Reshaping a nanobody against a mycobacterial polyketide cyclase

The target was a polyketide cyclase from Mycobacteriaceae, possibly a single domain of it: MSTSGSGDEITDEDLRQVVFGDLEVPSDAVVGEWVRTPHGILRDLTFSPIYEEPGVGTVELLGQQAQNGEIRYGVRINVNGDVSTELASLIRAAIADTVSNAESLNGESAP

The starting binder was a nanobody of 113 residues: QVQLQESGGGLVQAGGSLRLSCAASGNIRSTYSMGWYRQAPGKEREFVAAIFWRGTTAYADSVKGRFTISRDNAKNTVYLQMNSLKPEDTAVYYCASLSGSYWGQGTQVTVSS

Modelled complex:
């Protein structure tokens, strides 16, 4: 269920740009507020990090949803640059897994 | 809220094998990426193996080729198959969420020469 229901207001001008009904979102997404950007009215969809180590970094899937309901998925990577090669290998695996997930969700995976 | 329960530890002779299990309960999001860590007496805890949501794995160099991590999503359980065990593998083994929030209680593995 979307979290964009009752807590935040879209302006009168935003209503003229027409937001149809409750748009479908993944059940495991935390749904952000609609935000006016140079590229349109968009909202972020965030997910639990697939990797997180305090003082080191995070790897997570992100989505961005347009008013027509289309979602484009990407990867957020925040990493402290001083890591061992072993930890870097772990982070690389987390990135690879998340990229694969994003590509699949965007329909970009080869058959 | 997630609870992690390890099992399968014990005493084994060098060259032997053990299989550890980690059953997870609670919020499935926190179990999308799981790992095994170990801590020997007087040493810092070290990474052993990880498995991610889509099945990607990573291993510490010291265990590559000997240990295999796997998961059964239907049982929400992660396994560590440990083969060709060496005395230096002796440690308490911990299952953990790679999101950093949840740890099991640990299971002792002792490899005798």
């Amino acid at each position: 269920m979307s979290t964009s229901g009752s807590g935040d207001e879209i302006t009168d001008e935003d209503l003229r740009q027409v937001v149809f009904g409750d748009l479908e979102v993944p059940s495991d997404a935390v749904v952000g507020e609609w935000v006016r950007t140079p590229h349109g009215i968009l909202r972020d969809l965030t997910f639990s990090p697939i990797y997180e180590e305090p003082g080191v970094g995070t790897v997570e899937l992100l989505g961005q949803q347009a008013q027509n309901g289309e979602i484009r998925y990407g990867v957020r990577i925040n990493v402290n640059g001083d890591v061992s090669t072993e930890l870097a290998s772990l982070i690389r695996a987390a990135i690879a897994d998340t990229v694969s997930n994003a590509e699949s969700l965007n329909g970009e995976s080869a058959p | 809220q997630v609870q992690l329960q390890e099992s399968g530890g014990g005493l084994v002779q060098a060259g032997g094998s053990l299989r550890l299990s980690c059953a997870a309960s609670g919020n499935i999001r926190s179990t999308y990426s799981m790992g095994w860590y170990r801590q020997a007496p007087g040493k810092e805890r070290e990474f052993v193996a990880a498995i991610f949501w889509r099945g990607t794995t990573a291993y510490a160099d010291s265990v590559k080729g000997r240990f295999t991590i796997s998961r059964d999503n239907a049982k929400n359980t992660v396994y560590l198959q440990m083969n060709s065990l060496k005395p230096e593998d002796t440690a308490v083994y911990y299952c953990a969420s790679l999101s950093g929030s949840y740890w099991g209680q640990g299971t002792q593995v002792t490899v005798s020469s």

The site had two main parts. One was a target helix, with nonpolar Leu90, Ala93 and Ala94 lying between acidic Glu86 and Asp97. The other was a stretch of loop and strand from target Phe47 to Pro54, with Asp28 nearby. The nanobody laid CDR2 and some framework residues against the helix, while CDR1 and CDR3 met the loop and strand. Residues are numbered sequentially along each chain, without an antibody scheme. All structures and binding outcomes here were computed rather than measured. Each design was compared with the parent sequence, meaning the best one up to that point.

Predicted binding after Ser99→Tyr, in CDR3, was much weaker. The serine had only grazed target Pro49, Ile50 and Glu52, and with tyrosine there was no reliable model of the complex. A large ring may not have fitted so close to the target strand.

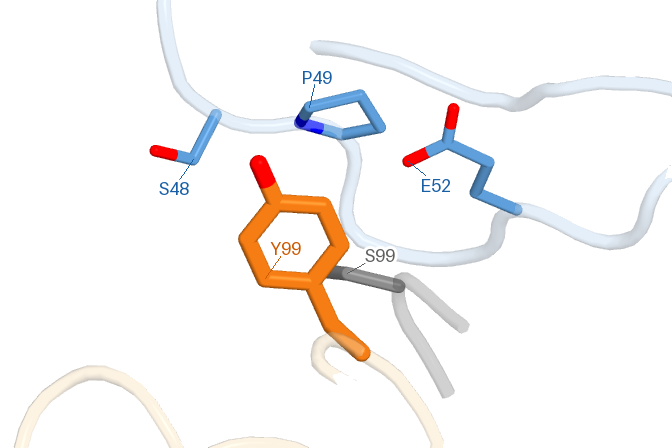
Ser99→Tyr, with the old side chain in gray, the new one in orange, and target Ser48, Pro49 and Glu52 in blue. Dashes in these pictures mark polar contacts in a single prediction; the discussion ignores those that don't recur across predictions.

Applied to CDR2, Phe52→Met was predicted to be detrimental to binding. The phenylalanine had rested against target Ile50, Leu90, Ala93, Ala94 and Asp97, bridging both parts of the site. Methionine is also nonpolar, but this design could not be placed with confidence, suggesting that the flat, rigid ring mattered.

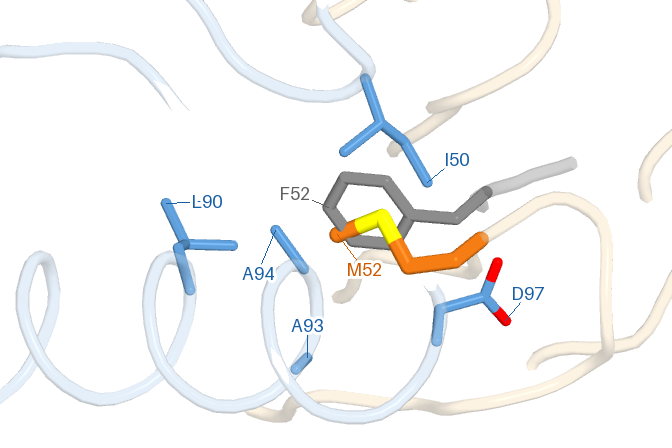
Phe52→Met beside target Ile50, Leu90, Ala93, Ala94 and Asp97.

For Phe52→Arg/Thr56→Ser, the computed consequence was a large loss of binding. The pair put a charge where the ring had been and trimmed a CDR2 threonine that touched target Ala93 and hydrogen-bonded to Asp97. No convincing bound arrangement emerged, and this design alone could not divide the blame.

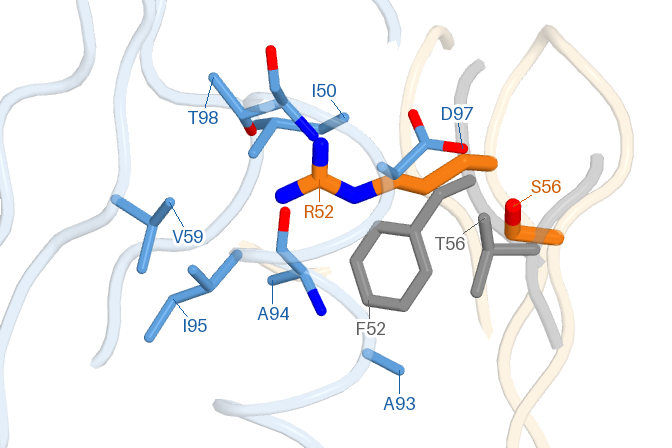
Phe52→Arg/Thr56→Ser laid onto the parent's pose, near target Ile50, Ala93, Ala94 and Asp97.

The Arg54→Met design was expected to bind more tightly than the parent sequence. This CDR2 arginine had lain against target Asp97 and Asn101 and hydrogen-bonded to Ser100. Methionine kept the backbone hydrogen bond to Asp97 and settled against all of those residues, so close packing seemed to serve this end of the helix better than a positive charge. This design became the parent sequence.

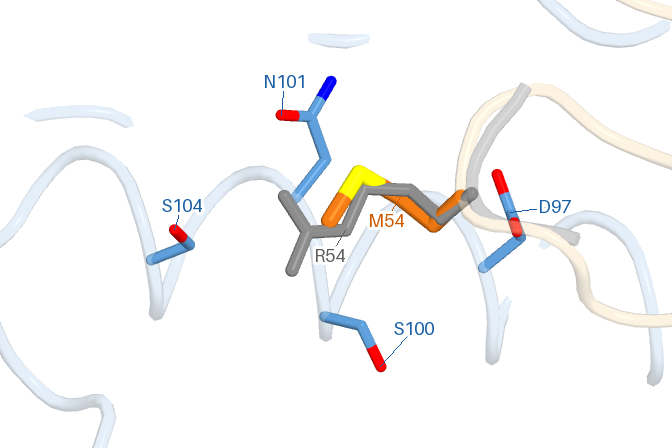
Arg54→Met beside target Asp97, Ser100, Asn101 and Ser104.

Modelled binding after Ser101→Arg, in CDR3, was weaker. A glancing contact with target Pro54 gave way to an equally faint one with Ser48. Such slight contacts did not explain the loss.

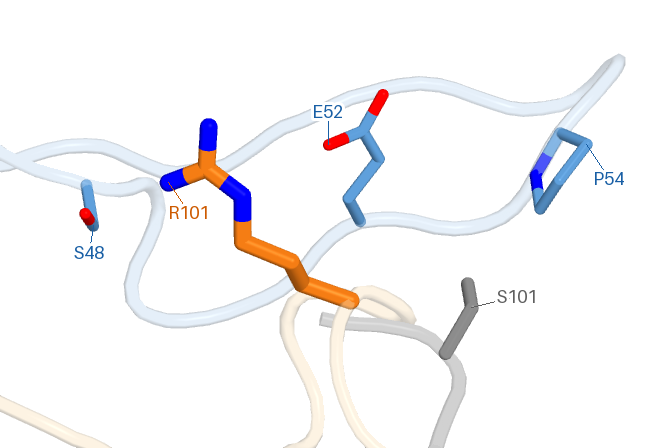
Ser101→Arg with target Ser48, Glu52 and Pro54.

One position earlier, Gly100→Gln was predicted to be roughly neutral for binding. The glycine had made no lasting contact, whereas glutamine hydrogen-bonded to target Glu53 and the backbone of Glu52, and leaned on Pro54. Meanwhile, binder Ser33 lost its packing against target Ile50, which may have offset these additions. The parent sequence stayed as it was.

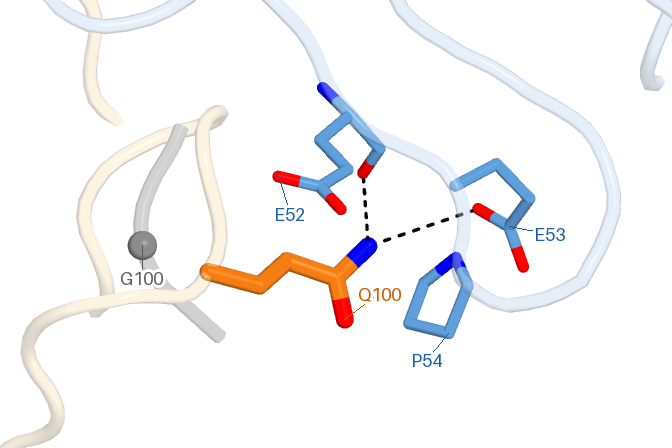
Gly100→Gln with target Glu52, Glu53 and Pro54.

The predicted consequence of Ser33→Ile, in CDR1, was a large loss of binding. Serine had sat against target Ile50 and hydrogen-bonded to its backbone, and the new design found no dependable placement. Isoleucine's side chain cannot make that bond, and its branch close to the main chain may have crowded the spot.

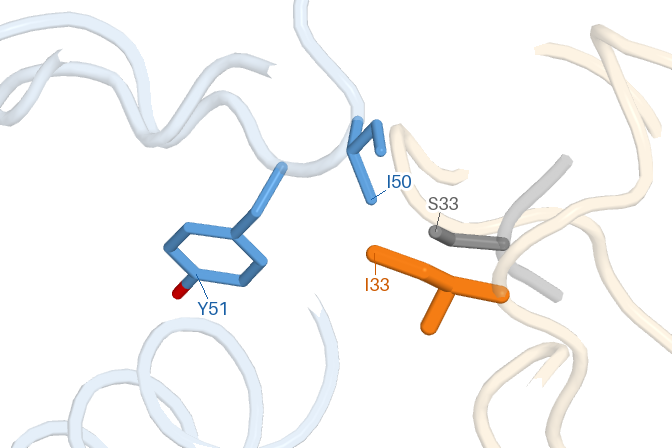
Ser33→Ile beside target Ile50 and Tyr51.

The Phe52→Met/Thr56→Ile design was expected to bind far less tightly than the parent sequence. It removed both the ring on the target helix and the threonine hydroxyl suited to bonding with target Asp97, and its modelled complex was uncertain. Phe52→Met alone had cost less, hinting that isoleucine added harm, although that comparison involved an earlier parent.

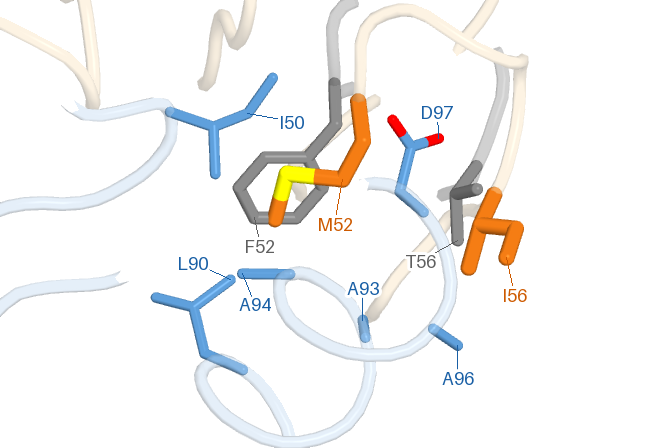
Phe52→Met/Thr56→Ile near target Ile50, Leu90, Ala93, Ala94 and Asp97.

Computed binding after Arg29→Gln/Ser99→Ile was much weaker. In CDR1, arginine had rested on target Asp28, while glutamine only brushed Asp28 and Ser48. Isoleucine reached target Pro49 as well as Ile50, but binder Met54 lost its contact with target Ser100. Removing a positive charge beside an aspartate, adding bulk in CDR3, or both could have been responsible.

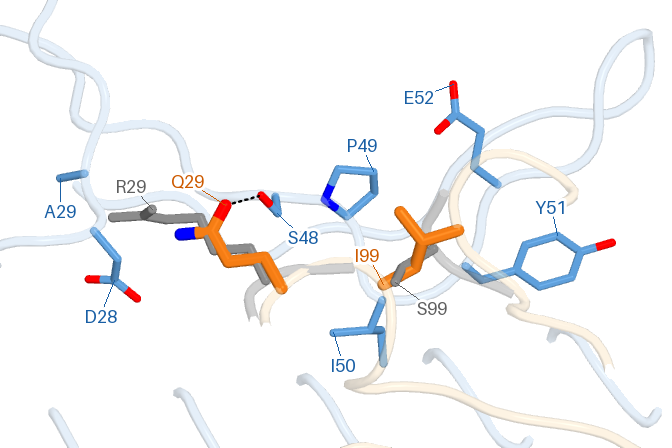
Arg29→Gln/Ser99→Ile with target Asp28, Ala29 and Ser48 through Glu52.

Back in CDR2, Phe52→Asp was predicted to be highly detrimental to binding. The ring's broad contact was gone, and no trustworthy complex took its place. A carboxylate was probably a poor match for nonpolar target Leu90 and Ala94, and could also have been repelled by Asp97.

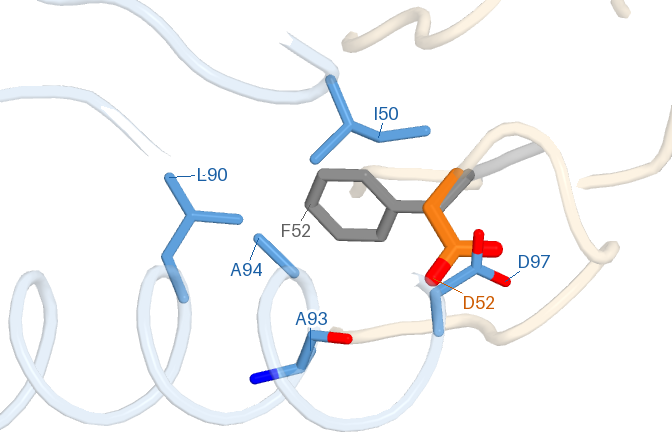
Phe52→Asp laid onto the parent's pose, with target Ile50, Leu90, Ala93, Ala94 and Asp97.

For the opposite charge, Phe52→Arg, the modelled consequence was a large loss of binding. The binder again lacked a well-defined position, so any attraction to target Asp97 apparently could not replace the ring's packing. This replacement was thus damaging even without the earlier Thr56→Ser.

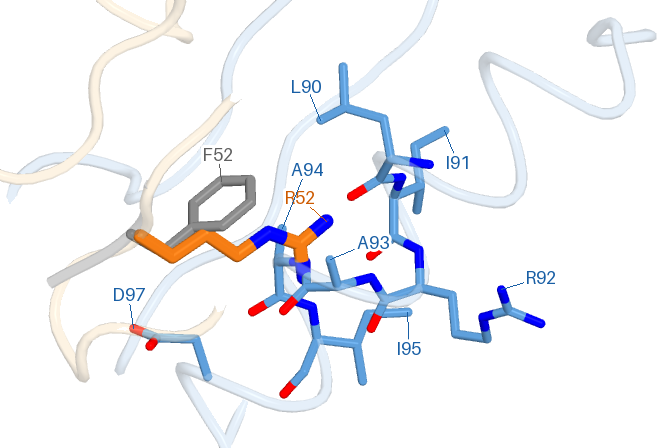
Phe52→Arg laid onto the parent's pose, with target Leu90 through Ile95 and Asp97.

The Phe52→Asn design was expected to bind far less tightly than the parent sequence. Asparagine is uncharged, yet it too gave no credible complex. Together, the replacements here suggested that the patch around target Leu90, Ala93 and Ala94 needed a large nonpolar partner, with methionine only a partial substitute.

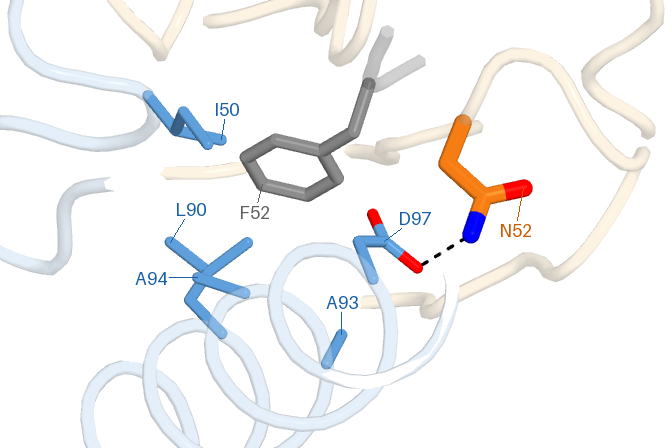
Phe52→Asn beside target Ile50, Leu90, Ala93, Ala94 and Asp97.

Predicted binding after Thr31→Ile/Gly100→Gln was stronger. Glutamine again hydrogen-bonded to target Glu53 and the backbone of Glu52. Position 31, in CDR1, made no consistent contact before or after, but its neighbor Tyr32 gained packing against target Phe47 and Ile50, while binder Arg29 lost its packing against target Asp28. Since Gly100→Gln alone had been about neutral, Ile31 appeared to contribute, alone or with the glutamine, perhaps by altering how CDR1 sat. Both replacements entered the parent sequence.

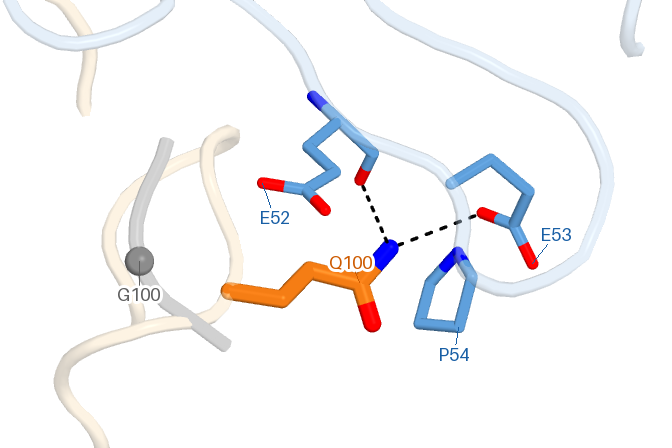
The Gly100→Gln replacement of this pair, with target Glu52, Glu53 and Pro54.

Applied to this new parent, Tyr32→Leu was predicted to be highly detrimental to binding. The tyrosine had hydrogen-bonded to target Asp28 and lain against Phe47, Ser48 and Ile50. Leucine, shorter and without a hydroxyl, held none of these contacts, which probably explained the loss. New packing between binder Gln100 and target Pro54 did not compensate.

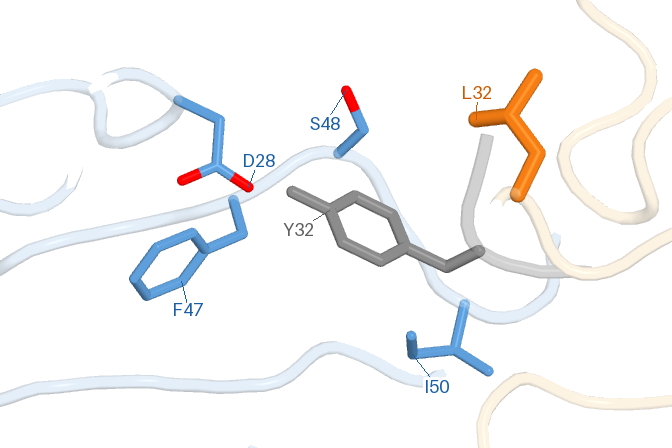
Tyr32→Leu with target Asp28, Phe47, Ser48 and Ile50.

The computed consequence of Ser33→Tyr was a gain in binding. Serine's hydrogen bond to the backbone of target Ile50 disappeared, but the ring spread across Pro49, Ile50 and Tyr51. Other CDR1 contacts changed too. Arg29 formed a salt bridge with target Asp28 and a hydrogen bond to the backbone of Ser48, while binder Tyr32 let go of target Asp28, Phe47 and Ile50. Given isoleucine's poor showing here, the benefit likely came from the ring's shape and reach more than from bulk alone. This replacement was carried forward.

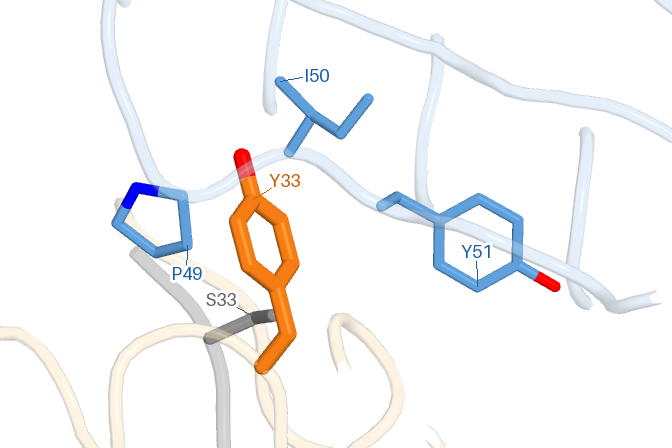
Ser33→Tyr beside target Pro49, Ile50 and Tyr51.

The Ser99→Trp design was expected to bind far less tightly than the parent sequence. Where serine had skimmed the surface, tryptophan pressed on target Glu52 and the binder shifted. Its Arg29 lost packing against target Asp28 and Pro49, along with the hydrogen bond to Ser48. As with tyrosine, there seemed to be too little room at position 99.

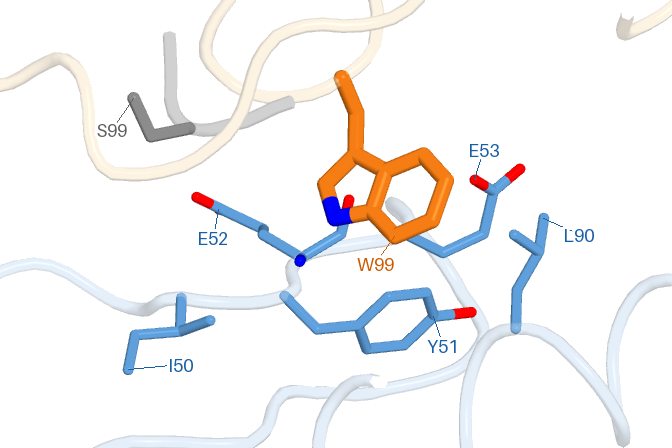
Ser99→Trp, with the parent binder laid onto the new pose, near target Ile50 through Glu53 and Leu90.

Modelled binding after Gly55→Thr, in CDR2, was much weaker. The glycine's backbone had hydrogen-bonded to target Asp97, and the threonine design could not be positioned reliably. Glycine allows backbone angles that threonine resists, so the replacement may have distorted the turn around that aspartate.

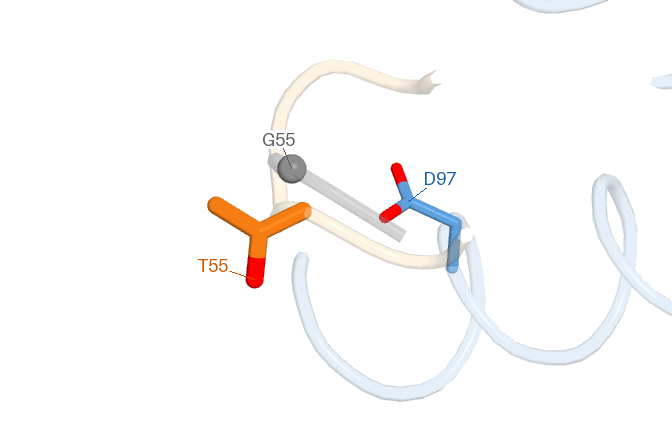
Gly55→Thr beside target Asp97.

The best design overall carried Thr31→Ile/Ser33→Tyr/Arg54→Met/Gly100→Gln. It had a confidently modelled interface and was predicted to bind far better than the starting nanobody.

Its sequence was: QVQLQESGGGLVQAGGSLRLSCAASGNIRSIYYMGWYRQAPGKEREFVAAIFWMGTTAYADSVKGRFTISRDNAKNTVYLQMNSLKPEDTAVYYCASLSQSYWGQGTQVTVSS

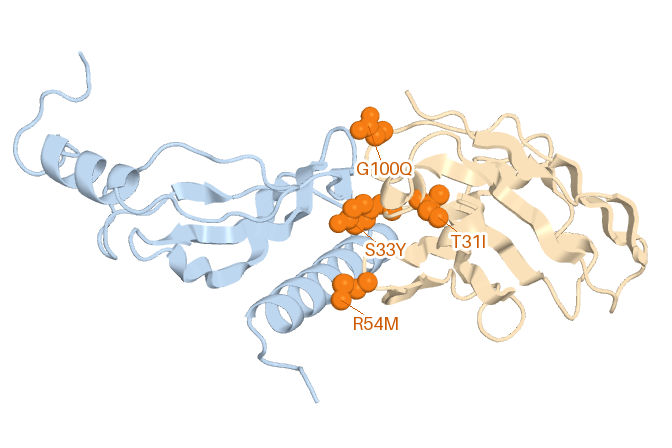
The whole final complex, with the target in pale blue, the binder in pale orange, and side chains that differ from the start as orange spheres.

On the target helix, the predictions favored a binder with a nonpolar ring at position 52, covering target Leu90, Ala93 and Ala94, supported by framework Phe47 against target Glu86 and Leu90. They also favored keeping the CDR2 turn from Trp53 to Thr56, whose backbone hydrogen-bonded to target Asp97, with methionine at 54, glycine at 55 and threonine at 56.

Along the target's loop and strand, they favored tyrosines at binder positions 32 and 33 and a small serine at 99, next to the backbone pairing of binder Leu98 with target Glu52. The best design also kept Arg29 opposite target Asp28 and gained Ile31 and Gln100 as a pair. The changes to avoid were charged or polar residues at binder position 52, bulk at 99, leucine at 32, isoleucine at 33, threonine at 55 and arginine at 101. Extra contacts at a replaced residue did not ensure better predicted binding, so each replacement had to be judged by its effect on the whole interface.